The target is a DUF600 family protein from Alphaproteobacteria. Its binding site combines exposed strands with the loops and short helices around them, offering backbone hydrogen bonds, aromatic side chains and a cluster of arginines.

Target sequence: MTFDKVRADALIVEIGRMIAADPSYVSRDWIGAALVIEVAPRRRMYGFVYLADGDWEAETPGDFEIIEKAETLSDIMAVEDKRWTRCLVQLTQPGPELKIQFDYGSEDWNVSPSNHVEMVDKLRP

Starting design, a 64-residue minibinder: MLKLFLKRKNKVLLEIMFEDKKEAFEFIDEIAELGDDYEAYAKDDGKKIYAFLGKNKFKLFDDQ

The two are predicted to dock like this:
Amino acid sequence: MTFDKVRADALIVEIGRMIAADPSYVSRDWIGAALVIEVAPRRRMYGFVYLADGDWEAETPGDFEIIEKAETLSDIMAVEDKRWTRCLVQLTQPGPELKIQFDYGSEDWNVSPSNHVEMVDKLRP
Amino acid sequence: MLKLFLKRKNKVLLEIMFEDKKEAFEFIDEIAELGDDYEAYAKDDGKKIYAFLGKNKFKLFDDQ
């Protein structure tokens, strides 16, 4: 059971490029970034940037197309009824280098008003 | 779609983009349960600012 890895890899790279090119990210001198993208049951995303001085800021792209691309990626990667609903995209300077992880149904990255404080360090690249 | 900013003590602690405004408002209701020192504001397509101060202090509506 497989999926089209060439297509998936290309889309992963495209998503990373879209994040790094977003005006909110270009304007910051970040050394790390994390974005959690939820594609089901609802579409939403949240993220952080990490600065060279050790500080961090909440930051999320303005471009909803990033979520749409992630949803397409989930569809490409689906094998028999198994598909992921959230992914974590992490970027680290220099490069930047890209790492992506997928959540097939846990609540590990599901943010709430009560747990947001812990997500900053949990998602740090 | 709607971008929500959760704020405490003059720092934005979470910036989250929702496709569905109903889900954003549900998130705001949960913020109200956290206490009086949390604030939230929202942008709708980047232009409109909404502000919420503690539980039931102020609600903004997008009439558009």

All structures and binding outcomes here are predictions, with no laboratory measurement behind them.

The binder's second strand runs along the target's Arg43 to Tyr46 and also reaches Trp56 and Thr60. Its first helix lies against the target's loop around Pro113. Each mutant is made from the current lead, initially the starting design, and compared with it.

## Mutant 1: F18L/E23Q

F18L/E23Q leaves predicted binding about the same. Leucine at the binder's strand position 18 rests against the target's Arg44, as phenylalanine did. In the helix, Gln23 gives up glutamate's salt bridge to the target's Arg42 but hydrogen-bonds to Arg44, which may compensate. The lead is unchanged.

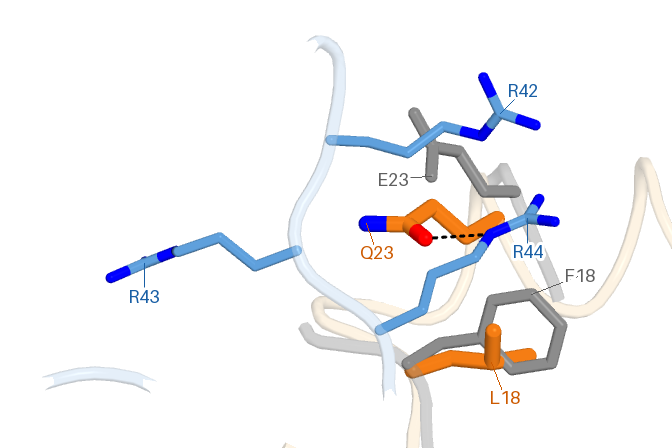
F18L/E23Q beside the target's Arg42, Arg43 and Arg44, with old side chains in gray, new ones in orange and target residues in blue. The close-ups each come from a single predicted structure, whose polar contacts are dashed; the text follows the consensus of the predictions, so the two can differ.

## Mutant 2: L6K/K11E

With L6K/K11E, the modelled interface deteriorates. Leu6, in the binder's first strand, lay against the target's His116, while Lys11 touched the target's Trp56 and hydrogen-bonded to its backbone. Neither replacement holds a steady contact. Either loss could be responsible, and both edits are dropped.

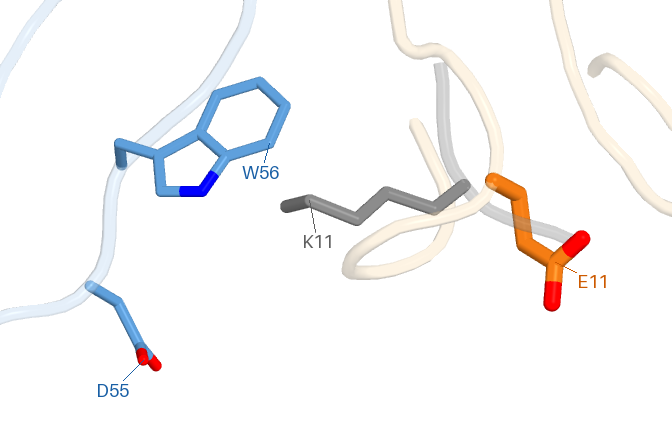
K11E with the target's Asp55 and Trp56.

## Mutant 3: L6N/L14Y

L6N/L14Y is predicted to bind more weakly. The binder's Tyr14 keeps leucine's contacts with the target's Tyr46, Val111 and His116, reaches Phe48 and Met119, and hydrogen-bonds to Asn115. But Asn6 lets go of His116, and the binder's Lys3 loses its hydrogen bonds. Both polar replacements for Leu6 accompany a setback, hinting that its hydrophobic contact matters, though neither is tested alone.

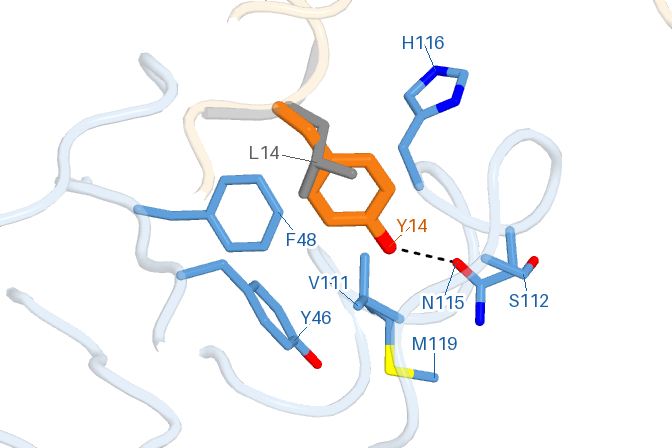
L14Y among target residues including Tyr46, Phe48, Val111, Asn115, His116 and Met119.

## Mutant 4: L13E/E23K

L13E/E23K makes little difference to the modelled interface. Glutamate at strand position 13 still touches the target's Trp56 and His116, as leucine did. The binder's Lys23 stays against the target's Arg42 without the salt bridge, again suggesting that this charge pair is dispensable. Neither edit is kept.

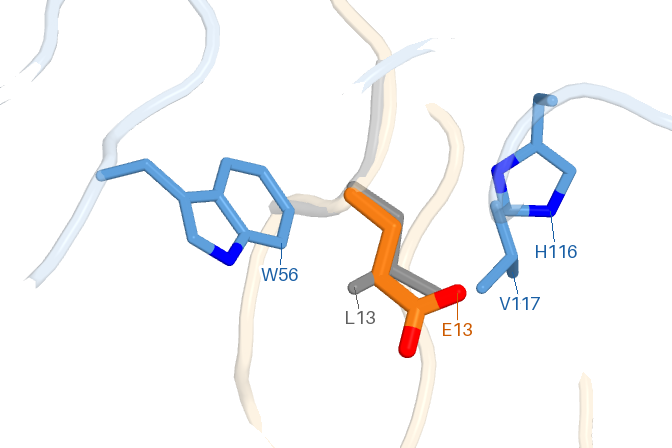
L13E near the target's Trp56, His116 and Val117.

## Mutant 5: F18Y/L34E

For F18Y/L34E, predicted binding holds steady. The binder's Tyr18 adds a hydrogen bond to its contact with the target's Arg44, and Glu34 in the helix touches Ser114 as well as Pro113. Meanwhile, the binder's Met17 loses the target's Phe64. Gains and losses may cancel, and the lead stands.

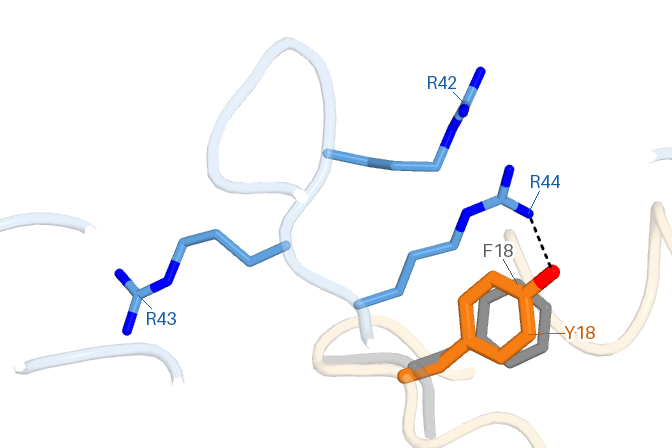
F18Y alongside the target's Arg42, Arg43 and Arg44.

## Mutant 6: K11R/E19D

The modelled interface is essentially unchanged by K11R/E19D. The binder's Arg11 retains lysine's hold on the target's Trp56 and adds a salt bridge to Asp55. Asp19, in the loop after the second strand, preserves glutamate's salt bridge to the target's Arg43. The extra charge pair brings no evident benefit, and neither edit is retained.

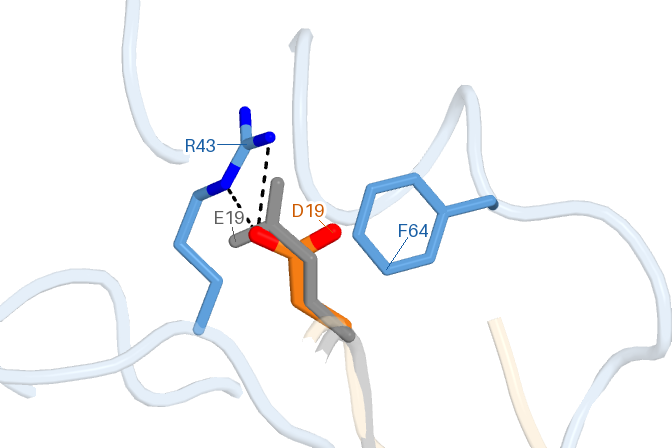
E19D with the target's Arg43 and Phe64.

## Mutant 7: V12T

V12T has no clear effect on predicted binding and is set aside. This second-strand position only grazes the target's Trp56 and Ala58. Threonine does likewise, as might be expected of a side chain shaped so much like valine.

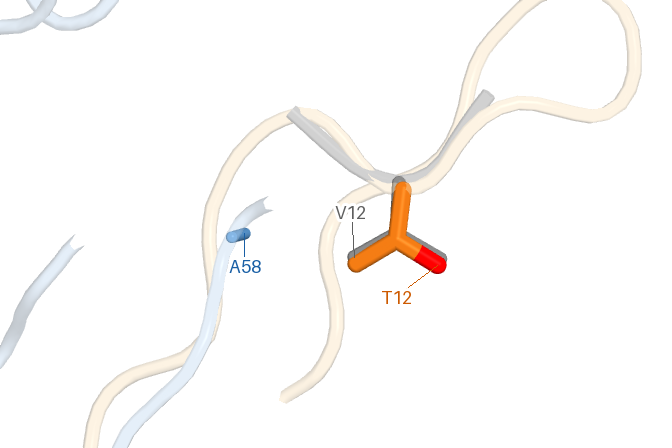
V12T near the target's Ala58.

## Mutant 8: M1Y

With M1Y, the modelled interface neither improves nor deteriorates. Tyrosine at the binder's N-terminus leans on the target's Phe64, just as methionine did. An aromatic ring seems to offer no advantage here, so Met1 stays.

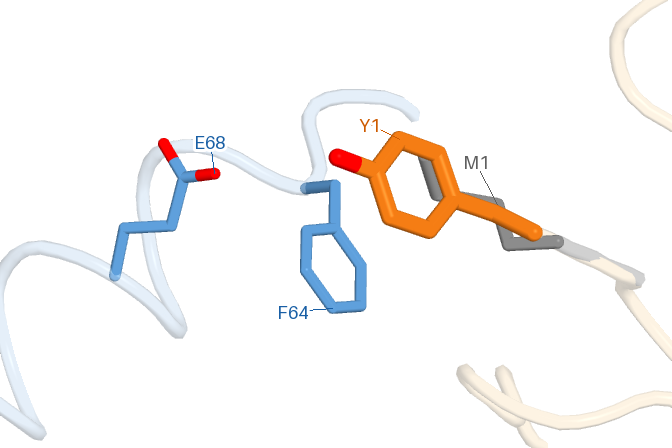
M1Y beside the target's Phe64 and Glu68.

## Mutant 9: E19D

E19D alone is predicted to bind about as tightly as the current lead. Aspartate keeps the backbone hydrogen bond and salt bridge to the target's Arg43, plus the contact with Phe64. Either acidic side chain appears to serve, and Glu19 remains.

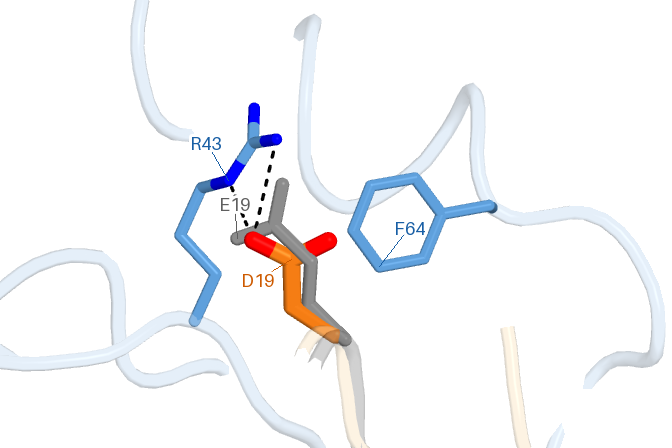
E19D next to the target's Arg43 and Phe64.

## Mutant 10: M17L/Y38F

With M17L/Y38F, the modelled interface improves. The binder's Leu17 keeps methionine's backbone pairing with the target's Met45 and its contacts with Met45, Gly62 and Phe64. Loop residue 38 only brushes the target's His116, with or without its hydroxyl.

Leucine is less flexible than methionine and may settle into this hydrophobic patch at lower cost, but the contacts neither explain the gain nor assign it to one edit. Both edits enter the current lead.

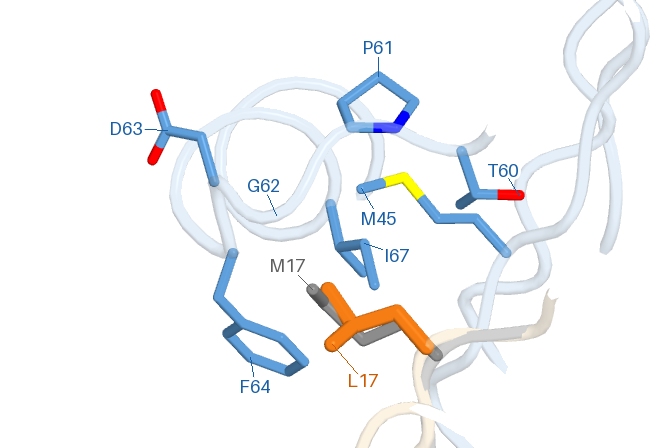
M17L among target residues including Met45, Gly62 and Phe64.

## Mutant 11: F27Y/E30R

Weaker binding is predicted for F27Y/E30R. Both helix positions still touch the target's Pro113, and tyrosine adds hydrogen bonds to His116 and the Ser112 backbone. However, the binder's Leu13 loses His116 and its Leu34 loses Ser114. The new bonds may come at the expense of nearby packing, or the charge reversal may be unfavorable. Both edits are dropped.

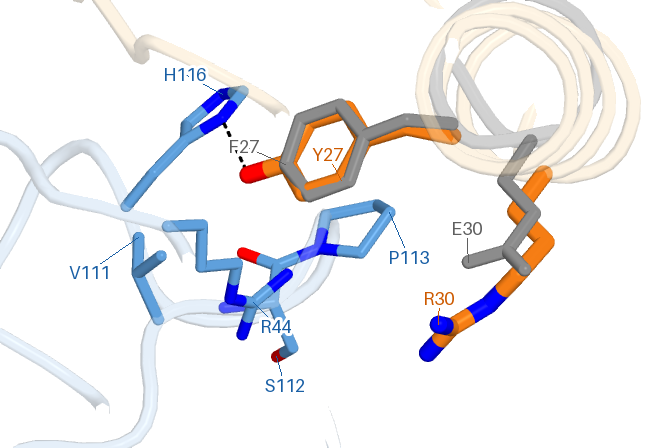
F27Y/E30R with the target's Arg44, Val111, Ser112, Pro113 and His116.

## Mutant 12: F52Y

F52Y is predicted to bind more tightly. Neither phenylalanine nor tyrosine at this position in the binder's fourth strand makes steady contact with the target. The interface contacts therefore give no explanation, though an effect on the binder's own fold is possible. Tyr52 joins Leu17 and Phe38 in the current lead.

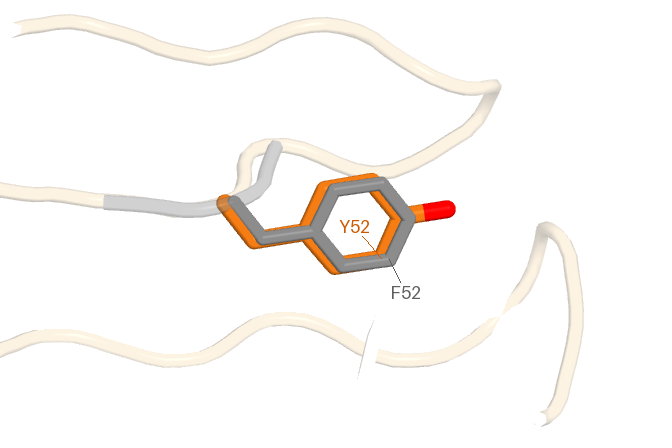
F52Y, with no target residue close enough to be drawn.

## Mutant 13: L13P

L13P makes the modelled interface deteriorate sharply. Proline still touches the target's Trp56 but loses His116. The binder's Leu6 also leaves His116, and its Lys11 releases Trp56. Since glutamate was tolerated here, the likely problem is the backbone: proline lacks an amide hydrogen and fits poorly into a strand. Leu13 stays.

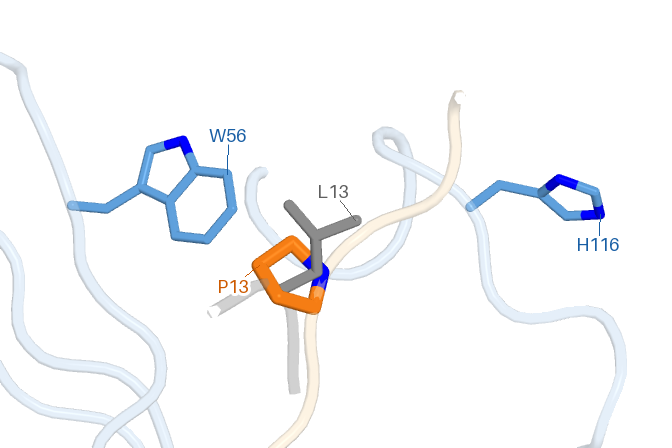
L13P with the target's Trp56 and His116.

## Mutant 14: E15P/L17R

E15P/L17R is predicted to bind far more weakly, and the model cannot place the binder with confidence. In the current lead, Glu15 hydrogen-bonds to the target's Thr60, and Leu17 sits against Met45 and Phe64. Proline could disrupt the strand, while arginine would bring charge into a hydrophobic patch. Either might suffice, and both are discarded.

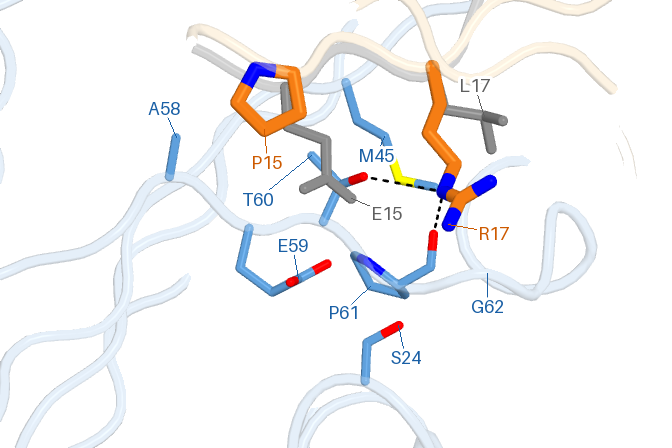
E15P/L17R with target residues including Met45, Glu59, Thr60 and Gly62.

## Mutant 15: K3Q

Predicted binding barely moves with K3Q. Lysine in the binder's first strand hydrogen-bonded to the backbone of the target's Thr60, whereas glutamine just skims Gly62. That bond seems to contribute little, but with no gain from the edit, Lys3 remains.

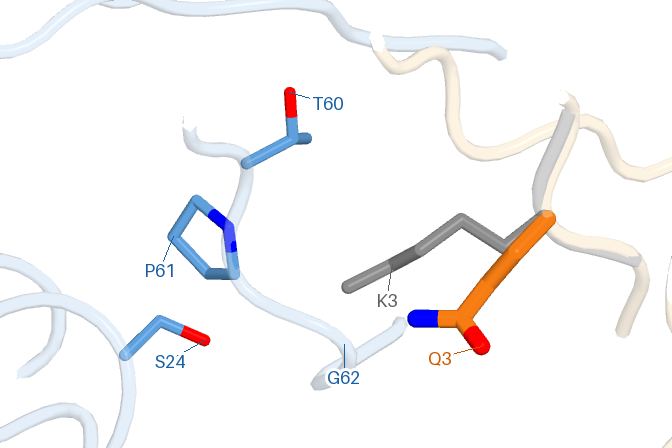
K3Q near the target's Ser24, Thr60, Pro61 and Gly62.

## Mutant 16: E15M/N56G

E15M/N56G leaves the modelled interface on a par with the current lead. The binder's Met15 still lies along the target's Ala58 to Thr60. It loses the hydrogen bonds to Thr60 but removes a negative charge near Glu59, perhaps an even trade. The binder's loop position 56 has no steady target contact before or after. Neither edit is adopted.

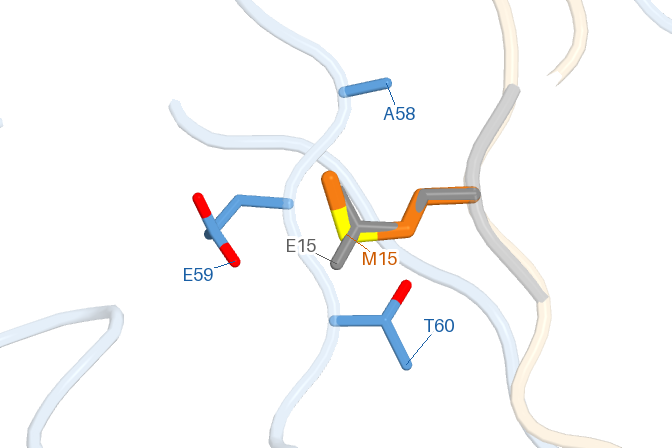
E15M beside the target's Ala58, Glu59 and Thr60.

## Mutant 17: F18Y/E30D

Tighter binding is predicted for F18Y/E30D. The binder's Tyr18 again adds a hydrogen bond to the target's Arg44, while the shorter Asp30 keeps glutamate's charge and its contact with Pro113. The new bond is a plausible contributor, but F18Y brought no gain alongside L34E in an earlier lead, so it cannot take sole credit. Both edits pass into the current lead.

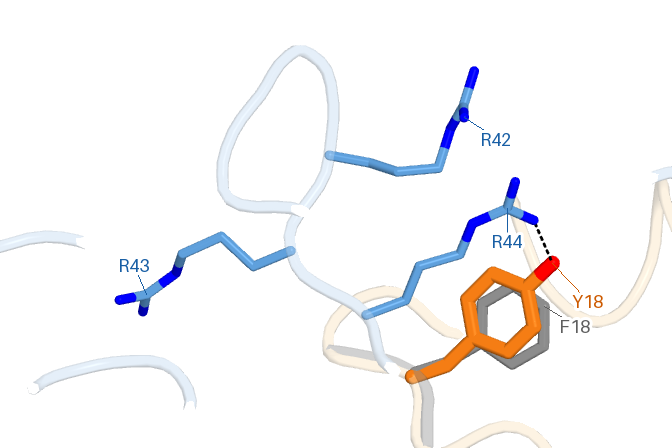
F18Y with the target's Arg42, Arg43 and Arg44.

## Mutant 18: D29K/L34K

The modelled interface deteriorates with D29K/L34K. Helix position 29 has no steady target contact in either form, and the binder's Lys34 touches the target's Pro113 as leucine did. The contacts do not explain the decline. Glutamate was tolerated at 34, so added positive charge on the helix is one suspect. The lead is unchanged.

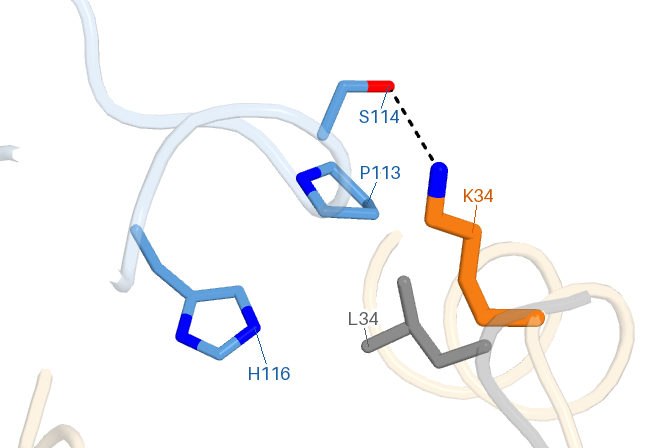
L34K near the target's Pro113, Ser114 and His116.

## Mutant 19: E15I

E15I is predicted to bind more weakly and is not kept. Isoleucine touches the target's Ala58 and Thr60 and retains its own backbone hydrogen bond to Thr60, but loses glutamate's side-chain bond and the contact with Glu59. Methionine also lacked that side-chain bond and was tolerated, so isoleucine's shorter, branched shape may be the drawback.

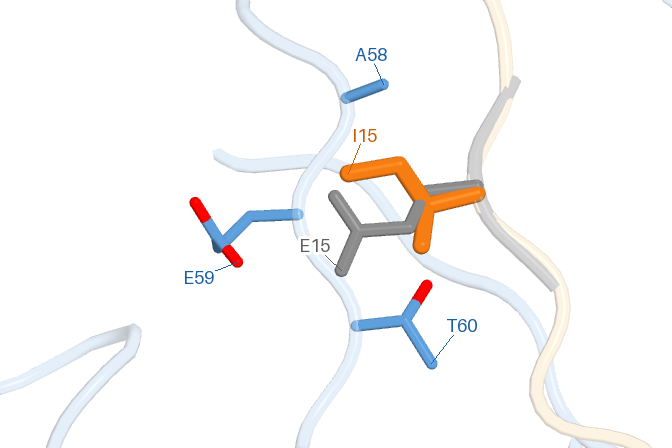
E15I beside the target's Ala58, Glu59 and Thr60.

## What the predictions favor

The best design is mutant 17, which carries M17L/F18Y/E30D/Y38F/F52Y. It is predicted to bind far more tightly than the starting design, with a confidently modelled interface.

Final design: MLKLFLKRKNKVLLEILYEDKKEAFEFIDDIAELGDDFEAYAKDDGKKIYAYLGKNKFKLFDDQ

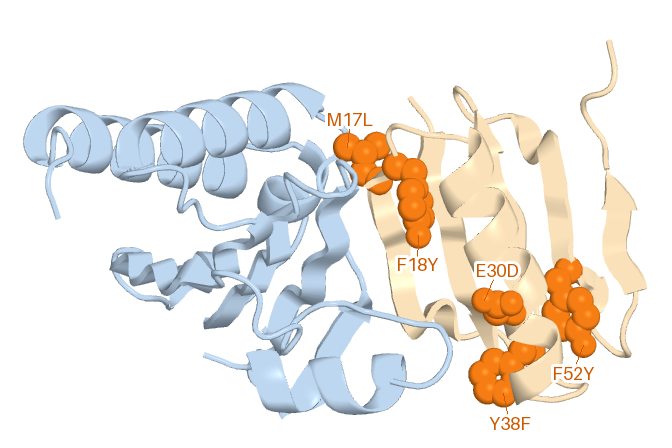
The final complex, with the target in pale blue, the binder in pale orange and side chains that differ from the start as orange spheres.

The predictions favor an intact second strand in the binder, with the backbones of residues 17 and 19 bonded to the target's Met45 and Arg43. The best design sets hydrophobic Leu14, Ile16 and Leu17 against the target's Tyr46, Val111, Met45 and Phe64, and offers Tyr18 to Arg44. Either acidic residue at binder position 19 suits the target's Arg43, while position 15 accepts long, unbranched glutamate or methionine.

Around that strand, the models favor keeping the binder's Leu6 against the target's His116 and a positive residue at 11 beside Trp56. The binder's Phe27, Ile31, Leu34 and an acidic residue at 30 cover the target's Pro113. Tyr52 helps without steady contact, and Phe38 arrives with a gain it may share with Leu17.

The clearest thing to avoid is proline in the second strand, followed by isoleucine at 15. Paired edits also cast doubt on polar residues at 6, arginine at 17 and extra positive charge at 29, 30 or 34. On this target, an added hydrogen bond or salt bridge is no guarantee of tighter predicted binding.